# Fitting a minibinder to a helical aminopeptidase domain

How can a small protein cover exposed hydrocarbon while accommodating the charges around it? This site combines aliphatic and aromatic side chains, which shed water when covered, with acids and bases, which need water or a polar partner. It belongs to a peptidase M1 leukotriene A4 hydrolase/aminopeptidase C-terminal domain-containing protein from a Sphingobacteriales bacterium, and the sequence may represent just one domain.

Target: MSSSKNSEIADLWYVIAVAASYEPAYPAMEQFLSRVGRRKFLEPLYGEMMTSGKQQMAKTIYNKYRQNYHPLAQHTFDEMVLGKK

Starting binder: SPPPPEEEDDEDEDDEEEDKLKKKLAKPAKKEVKKAVKDVKKEGKKTGSKAAIDAAIAKIIDKASEKVLYKLEEAKKKKG

A model of the two together, with the target as the first chain:
């Protein structure tokens, strides 16, 4: 049984999974990050990856989907994930 | 003034307060899950079954996320 289709439930589940280093969830999490565009869902997941020692994973995923995000989100995560000014 | 109110902004305001509460409730859950997962991995080294370890960890995360969502809904009922 996959996790809930509700974006709020999935976002929370993936945040906890990243915090616990549960790697089998990472492909589904990446797909979630590719299809949601709201900063509300992006920020907790990218933030958790950056604070939980998964900075390279955050960079890899963000670089794949950066072009799909709105410019304000790009500015936020360019700074958070890629370290740009 | 004639412009009708745009109600889309109400969602953003409610979402921000709910997001703060969710983060507050999730913080202890993340700590507890990290500890439980560490224990499951330690015990699983004895059994050697990767599939059983993965299933146990997924169940721990499921229960933790359900608990946070339950607490979030309870907090929202008390505000209503």
């Amino acid at each position: 049984m996959s996790s809930s289709k509700n974006s709020e439930i999935a976002d929370l589940w993936y945040v906890i999974a990243v915090a616990a280093s549960y790697e089998p969830a990472y492909p589904a999490m990446e797909q979630f990050l590719s299809r949601v565009g709201r900063r509300k869902f992006l920020e907790p997941l990218y933030g958790e990856m950056m604070t939980s020692g998964k900075q390279q994973m955050a960079k890899t995923i963000y670089n794949k989907y950066r072009q799909n995000y709105h410019p304000l989100a790009q500015h936020t995560f360019d700074e958070m994930v890629l370290g740009k000014k | 003034s004639p412009p009708p109110p745009e109600e889309e902004d109400d969602e953003d305001e409610d979402d921000e307060e709910e997001d703060k509460l969710k983060k507050k409730l999730a913080k202890p859950a993340k700590k507890e899950v990290k500890k439980a997962v560490k224990d499951v991995k330690k015990e699983g080294k004895k059994t050697g079954s990767k599939a059983a370890i993965d299933a146990a960890i997924a169940k721990i995360i499921d229960k933790a996320s359900e608990k946070v969502l339950y607490k979030l809904e309870e907090a929202k009922k008390k505000k209503g």

The 80-residue binder meets the target with an acidic N-terminal loop and two helices. All complexes here are computed models, so the outcomes are predictions rather than measurements. Mutations are always in the binder, and each trial is compared with the reference, the best design so far.

## The face of helix 1

Trial 1. What do K22I and V37L, both in helix 1, do together?

Result: They are predicted to diminish binding greatly, so the starting design remains the reference. Position 22 trades a faint contact with target E8 for one with target L12. V37 rests against target A20, whereas L37 only grazes target A20 and Y22, and the binder shifts. Leucine may fit this spot poorly, but either mutation could be responsible.

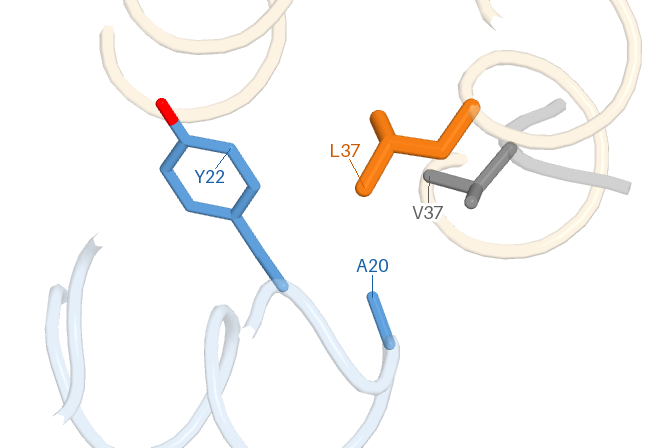
V37L beside target A20 and Y22, with the old side chain gray, the new one orange and target residues blue. In every panel, a dashed line is a polar contact in that particular model; the text follows the consensus of the predictions, so the two can differ.

Trial 2. What about K41M, farther along helix 1?

Result: It is predicted to be harmless but no help. The lysine brushes target A20 and S21, while methionine finds no steady partner. As the binder shifts, its K34 settles against target A20 and its D15 loses a salt bridge to target K40.

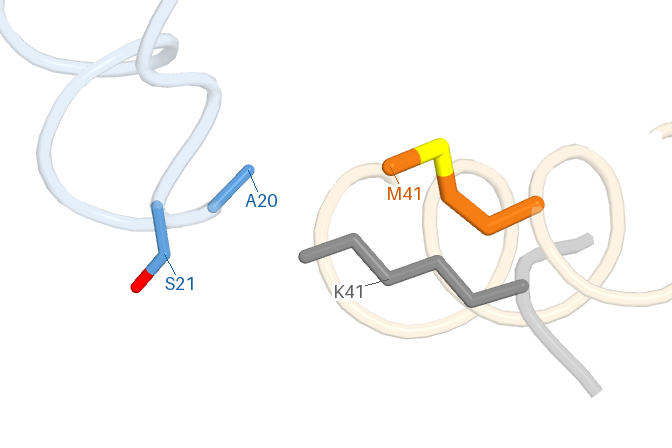
K41M with target A20 and S21.

Trial 3. How does V37I fare?

Result: The predicted effect is neutral. Isoleucine keeps valine's branching near the backbone but touches target A20 more lightly, while binder K34 gains contact there. The extra carbon seems tolerated without being useful.

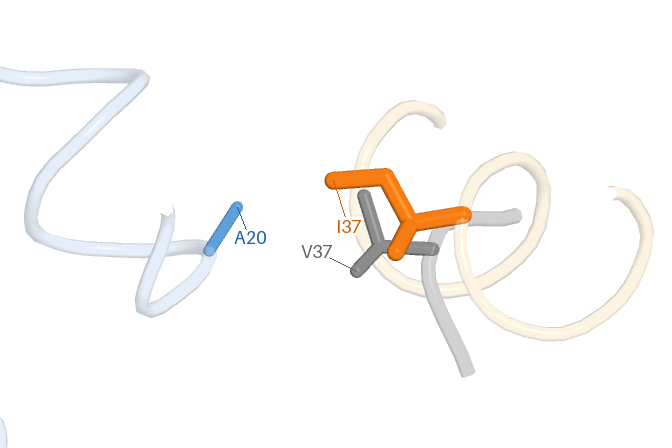
V37I with target A20.

Trial 4. What follows from K34T in helix 1 with L69I in helix 2?

Result: The modelled interface is about as good as before. K34 lies against target A19, and threonine instead hydrogen-bonds to that residue's backbone. I69 covers target I9 and L12 just as leucine does, so both positions keep their partners.

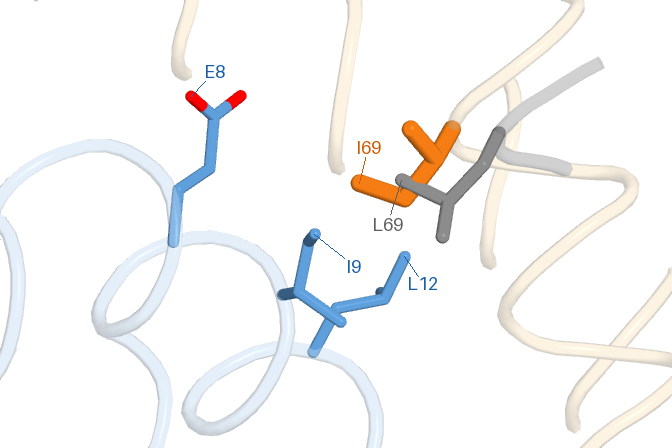
L69I with target E8, I9 and L12.

Trial 5. Does pairing K22L with K34F in helix 1 change anything?

Result: Predicted binding holds steady, and the starting design is still the reference. Position 22 goes from skimming target E8 to packing against target L12. F34, however, only grazes target A19 and A20, where lysine sits firmly on A19. A gain and a loss may cancel.

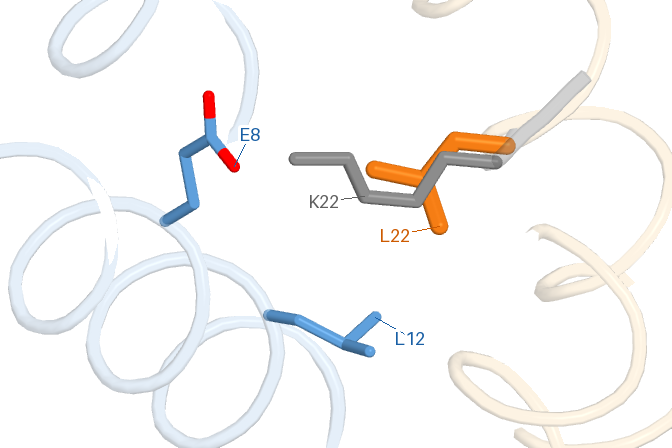
K22L with target E8 and L12.

## The far end of helix 2 and the N-terminal loop

Trial 6. What happens with L69F in helix 2?

Result: The design is predicted to bind more tightly and becomes the reference. Leucine contacts target I9 and L12, while phenylalanine spans target K5, E8 and I9. The binder shifts: its K22 pairs with target D11 and its K34 meets target A20, although its D15 lets go of target K40. Since isoleucine brings no gain in trial 4, the ring's breadth may be what counts, letting it cover the hydrocarbon stems of charged residues.

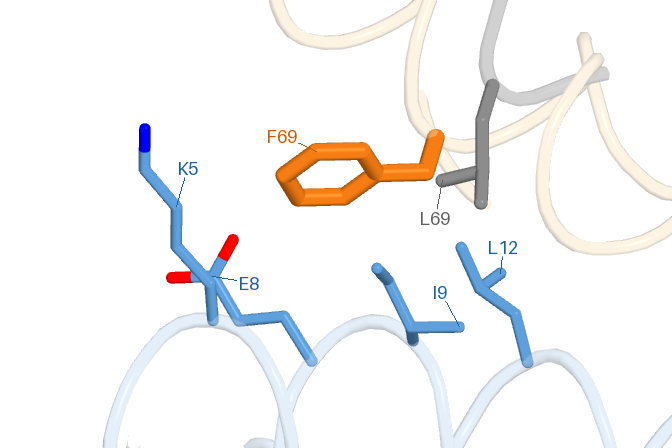
L69F with target K5, E8, I9 and L12.

Trial 7. What is the effect of P5D in the loop?

Result: Predicted binding is essentially unchanged. Neither proline nor aspartate holds a steady contact with the target, so the added charge has no evident partner.

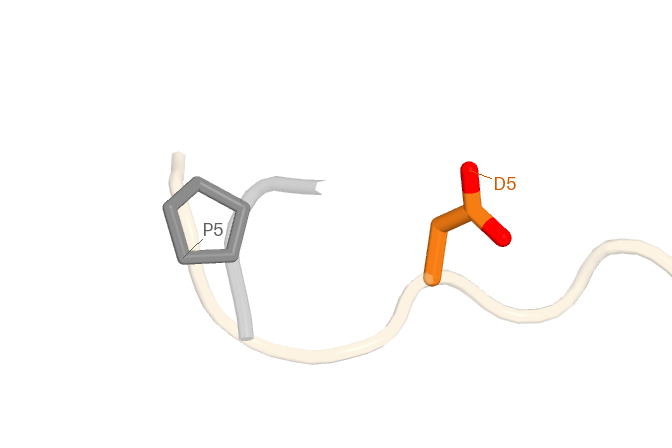
P5D, with the old binder laid onto the new pose and no target residue close enough to draw.

Trial 8. How does E73Q in helix 2 compare?

Result: The modelled interface neither improves nor deteriorates. Binder E73 sits near the like charge of target E8, and glutamine replaces that repulsion with a hydrogen bond as the pose shifts. This sounds favorable, but water may already screen the two acids.

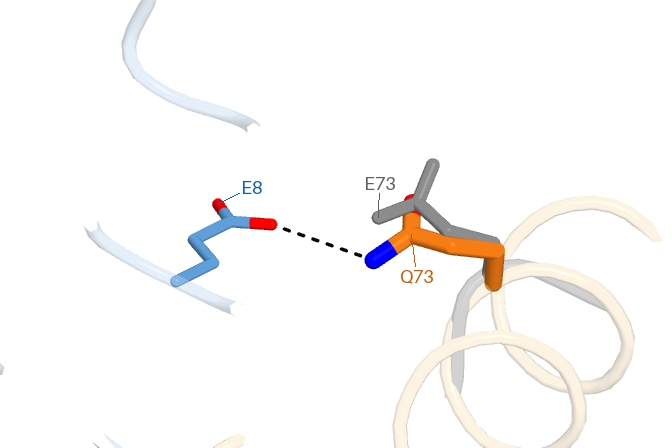
E73Q with target E8.

Trial 9. What comes of E11D in the loop with K23R in helix 1?

Result: The pair is predicted to be harmless. Binder E11 has no steady contact in this reference, and aspartate only brushes target R38. Lysine and arginine at 23 both skim target E43. Charges are conserved and little else changes.

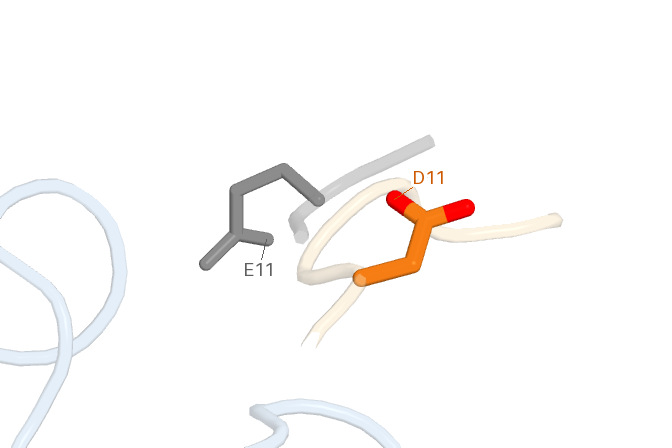
E11D, with the old binder laid onto the new pose and no target residue close enough to draw.

Trial 10. And E6D, also in the loop?

Result: The predicted effect is negligible, leaving the L69F design as the reference. The shorter acid loses a fleeting contact with target R35 that probably contributes little.

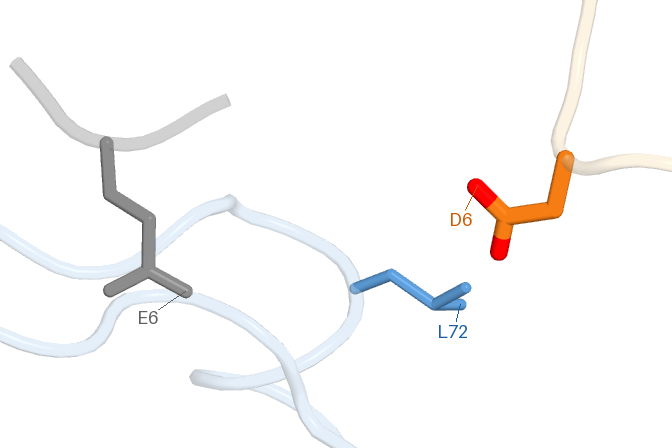
E6D near target L72, with the old binder laid onto the new pose.

## Where the loop meets helix 1

Trial 11. What do E11M in the loop and D19M in helix 1 do?

Result: They are predicted to boost binding, and both enter the reference. Position 11, previously unengaged, now lies against target R39 and K40. Replacing D19 removes an acid from beside target E43, and the methionine rests on target E43 and P44. The pose shifts, with binder D10 contacting target R38 and hydrogen-bonding to the backbone of target R39, and binder D15 pairing with target R38. Flexible methionines plausibly suit the long stems of these charged residues, though the credit cannot be divided.

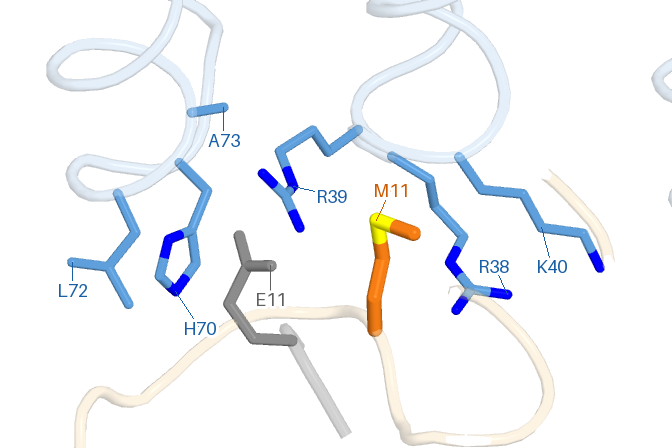
E11M with target R38, R39, K40, H70, L72 and A73.

Trial 12. How about D9Y in the loop with E18R in helix 1?

Result: Predicted binding stays level. Position 9 exchanges a salt bridge to target R39 for packing on target H70. At 18, arginine turns repulsion from target E8 into a salt bridge but gives up the one to target K40. Binder K23 also pairs with target E43, while binder D54 loses packing on target Y22. These trades may balance.

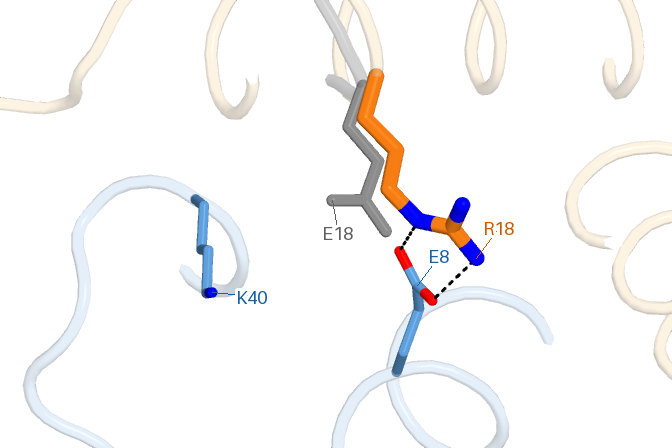
E18R with target E8 and K40.

## The middle of the interface and its flanks

Trial 13. What do A58G and K76Q do in helix 2?

Result: There is no clear predicted effect. Glycine, like alanine, lightly touches target W13 and Y22, and Q76 loses lysine's faint contact with target E8. Binder D54 moves its packing from target Y22 to P24, and binder E73 pairs with target K5. Neither replaced side chain appears essential.

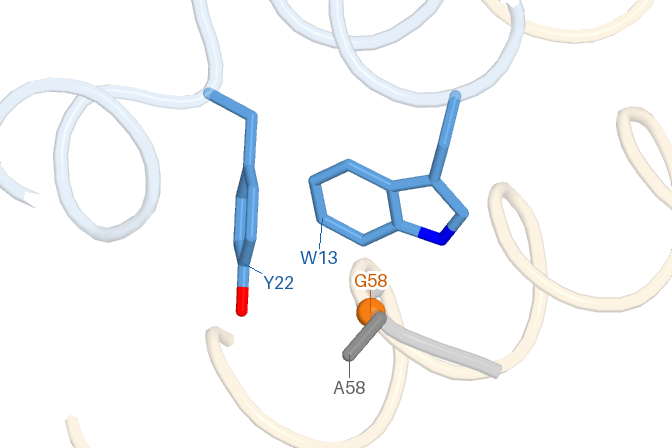
A58G with target W13 and Y22.

Trial 14. What follows from E8K in the loop with I61E in helix 2?

Result: The modelled interface deteriorates sharply. Binder position 8 grazes target H70 and L72 either way. I61 nestles among target W13, I16, A17 and Y22. Glutamate hydrogen-bonds to the backbone of target A17 but loses target Y22, as binder D54 loses its packing there. Placing a charge in this nonpolar patch is the likelier cost, though it is not tested alone.

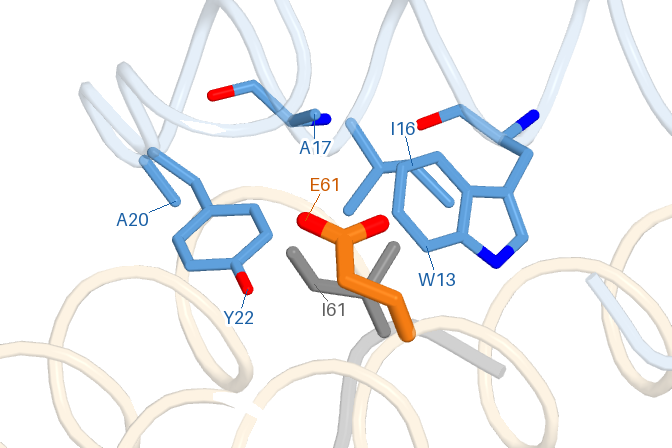
I61E with target W13, I16, A17, A20 and Y22.

Trial 15. How do D9V in the loop and V37F in helix 1 fare?

Result: The design is predicted to bind more weakly. V9 forfeits the salt bridge to target R39 and only skims target H70 and L72. F37 makes fuller contact with target A20 than valine does. The lost bridge is a possible cause, but trial 12 tolerates that loss alongside new contacts, so the explanation remains open.

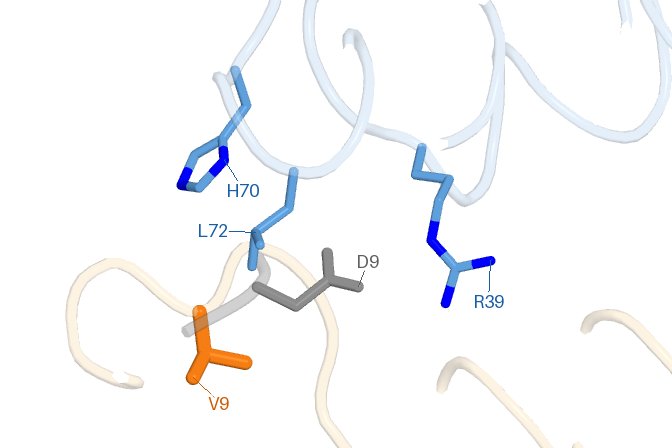
D9V with target R39, H70 and L72.

Trial 16. What about M11E in the loop with I61W in helix 2?

Result: The predicted effect is strongly negative. Position 11 leaves target R39 and K40 for R38. Binder D10 loses its hold on target R38 and R39, although binder M19 gains target R39 and K40. Tryptophan keeps isoleucine's partners, adds target A20 and hydrogen-bonds to the backbone of target I16. A loosened loop, an oversized ring or both could outweigh those additions.

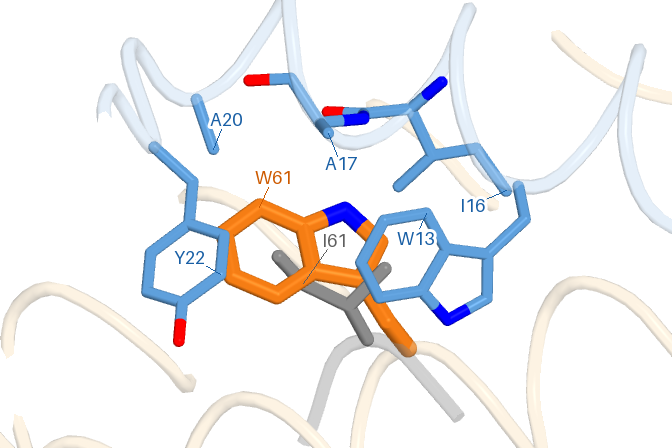
I61W with target W13, I16, A17, A20 and Y22.

Trial 17. What does K41R do in helix 1?

Result: It is predicted to be harmless, and the trial 11 design remains the reference. Lysine just reaches target S21, whereas arginine hydrogen-bonds to the backbone of target A20 and S21. Binder K34 loses its packing on target A20, perhaps offsetting this.

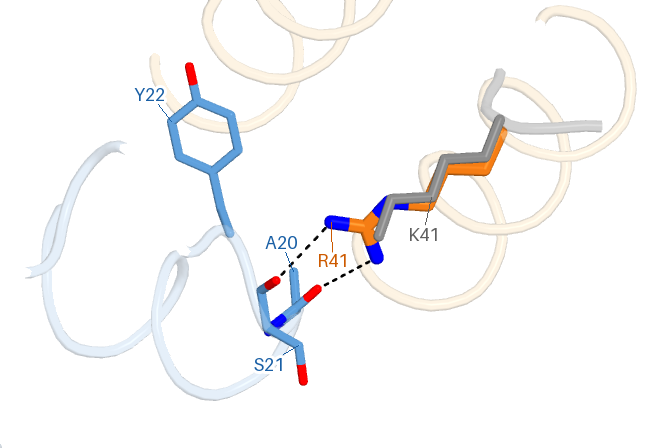
K41R with target A20, S21 and Y22.

Trial 18. What if K22M joins K41R in helix 1?

Result: The modelled interface improves, and both mutations pass into the reference. M22 gives up lysine's salt bridge to target D11, keeps target L12 and adds target P44. R41 again bonds to the backbone of target A20 and S21. Binder M19 gains target K40, and binder K23 engages target E43 and P44, while binder K30, K34 and F69 lose packing on target I16, A20 and L12, respectively. Since K41R alone is neutral, K22M appears decisive, possibly with arginine's help. Its unbranched chain may span a gap that isoleucine and leucine do not in earlier designs.

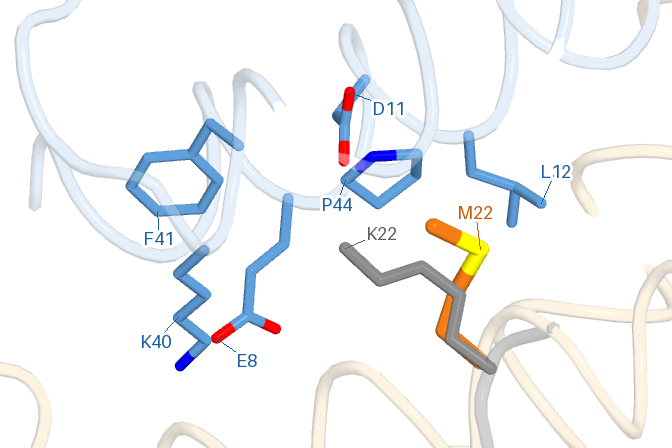
K22M with target E8, D11, L12, K40, F41 and P44.

Trial 19. What do M11Y in the loop and I61L in helix 2 do?

Result: They are predicted to be harmful and are not kept. Tyrosine finds no steady partner where methionine lies on target R39 and K40. L61 retains target W13, I16, A17 and Y22, and binder V37 gains packing on target A20. The lost loop contact is the more visible cause, though leucine's shape may also matter.

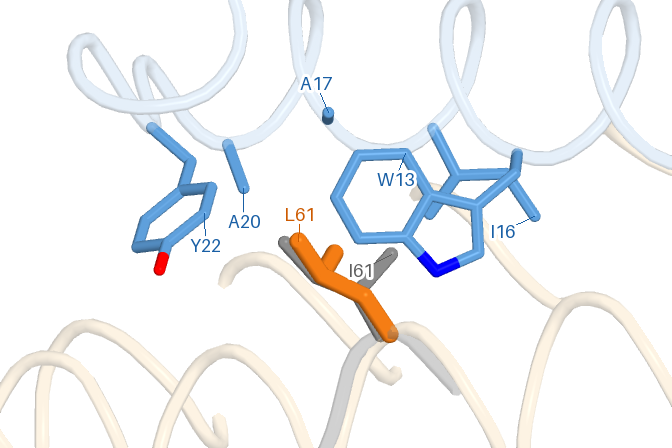
I61L with target W13, I16, A17, A20 and Y22.

## What the target asks of a binder

The best design overall comes from trial 18 and carries E11M, D19M, K22M, K41R and L69F. Its interface is modelled with confidence, and it is predicted to bind much more tightly than the starting design.

Final binder: SPPPPEEEDDMDEDDEEEMKLMKKLAKPAKKEVKKAVKDVRKEGKKTGSKAAIDAAIAKIIDKASEKVFYKLEEAKKKKG

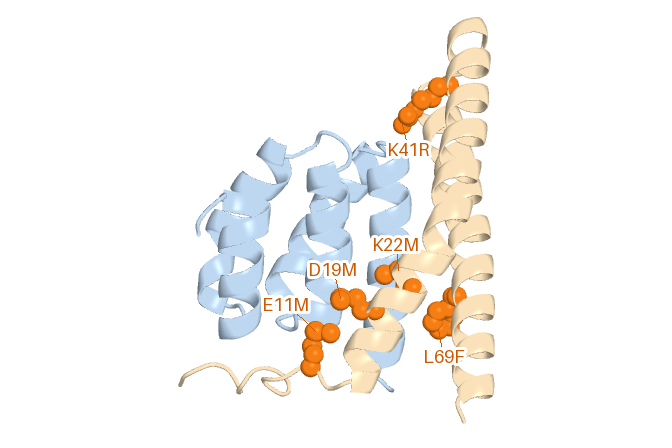
The final complex, with the target pale blue, the binder pale orange and side chains that differ from the start as orange spheres.

The predictions favor a nonpolar center, with binder I61 among target W13, I16, A17 and Y22, supported by binder V33, I57 and V68. Binder D54 and D62 add hydrogen bonds to target Y22 and W13. Around this center, the models favor an aromatic ring at binder position 69 over target I9, and flexible methionines at 11, 19 and 22 along target R39, K40, E43, P44 and L12.

Complementary charges line the edges: binder D15, E16 and E18 face the basic stretch from target R38 to K40, while binder K23 and K30 pair with target E43 and E48. Added hydrogen bonds alone, as with E73Q or K41R, bring no predicted gain.

The predictions argue against replacing I61, especially with a charged or bulky residue, against giving up M11, and against leucine or phenylalanine at 37, where valine and isoleucine both serve. Each of these cautions comes from paired mutations, so none is pinned to a single position.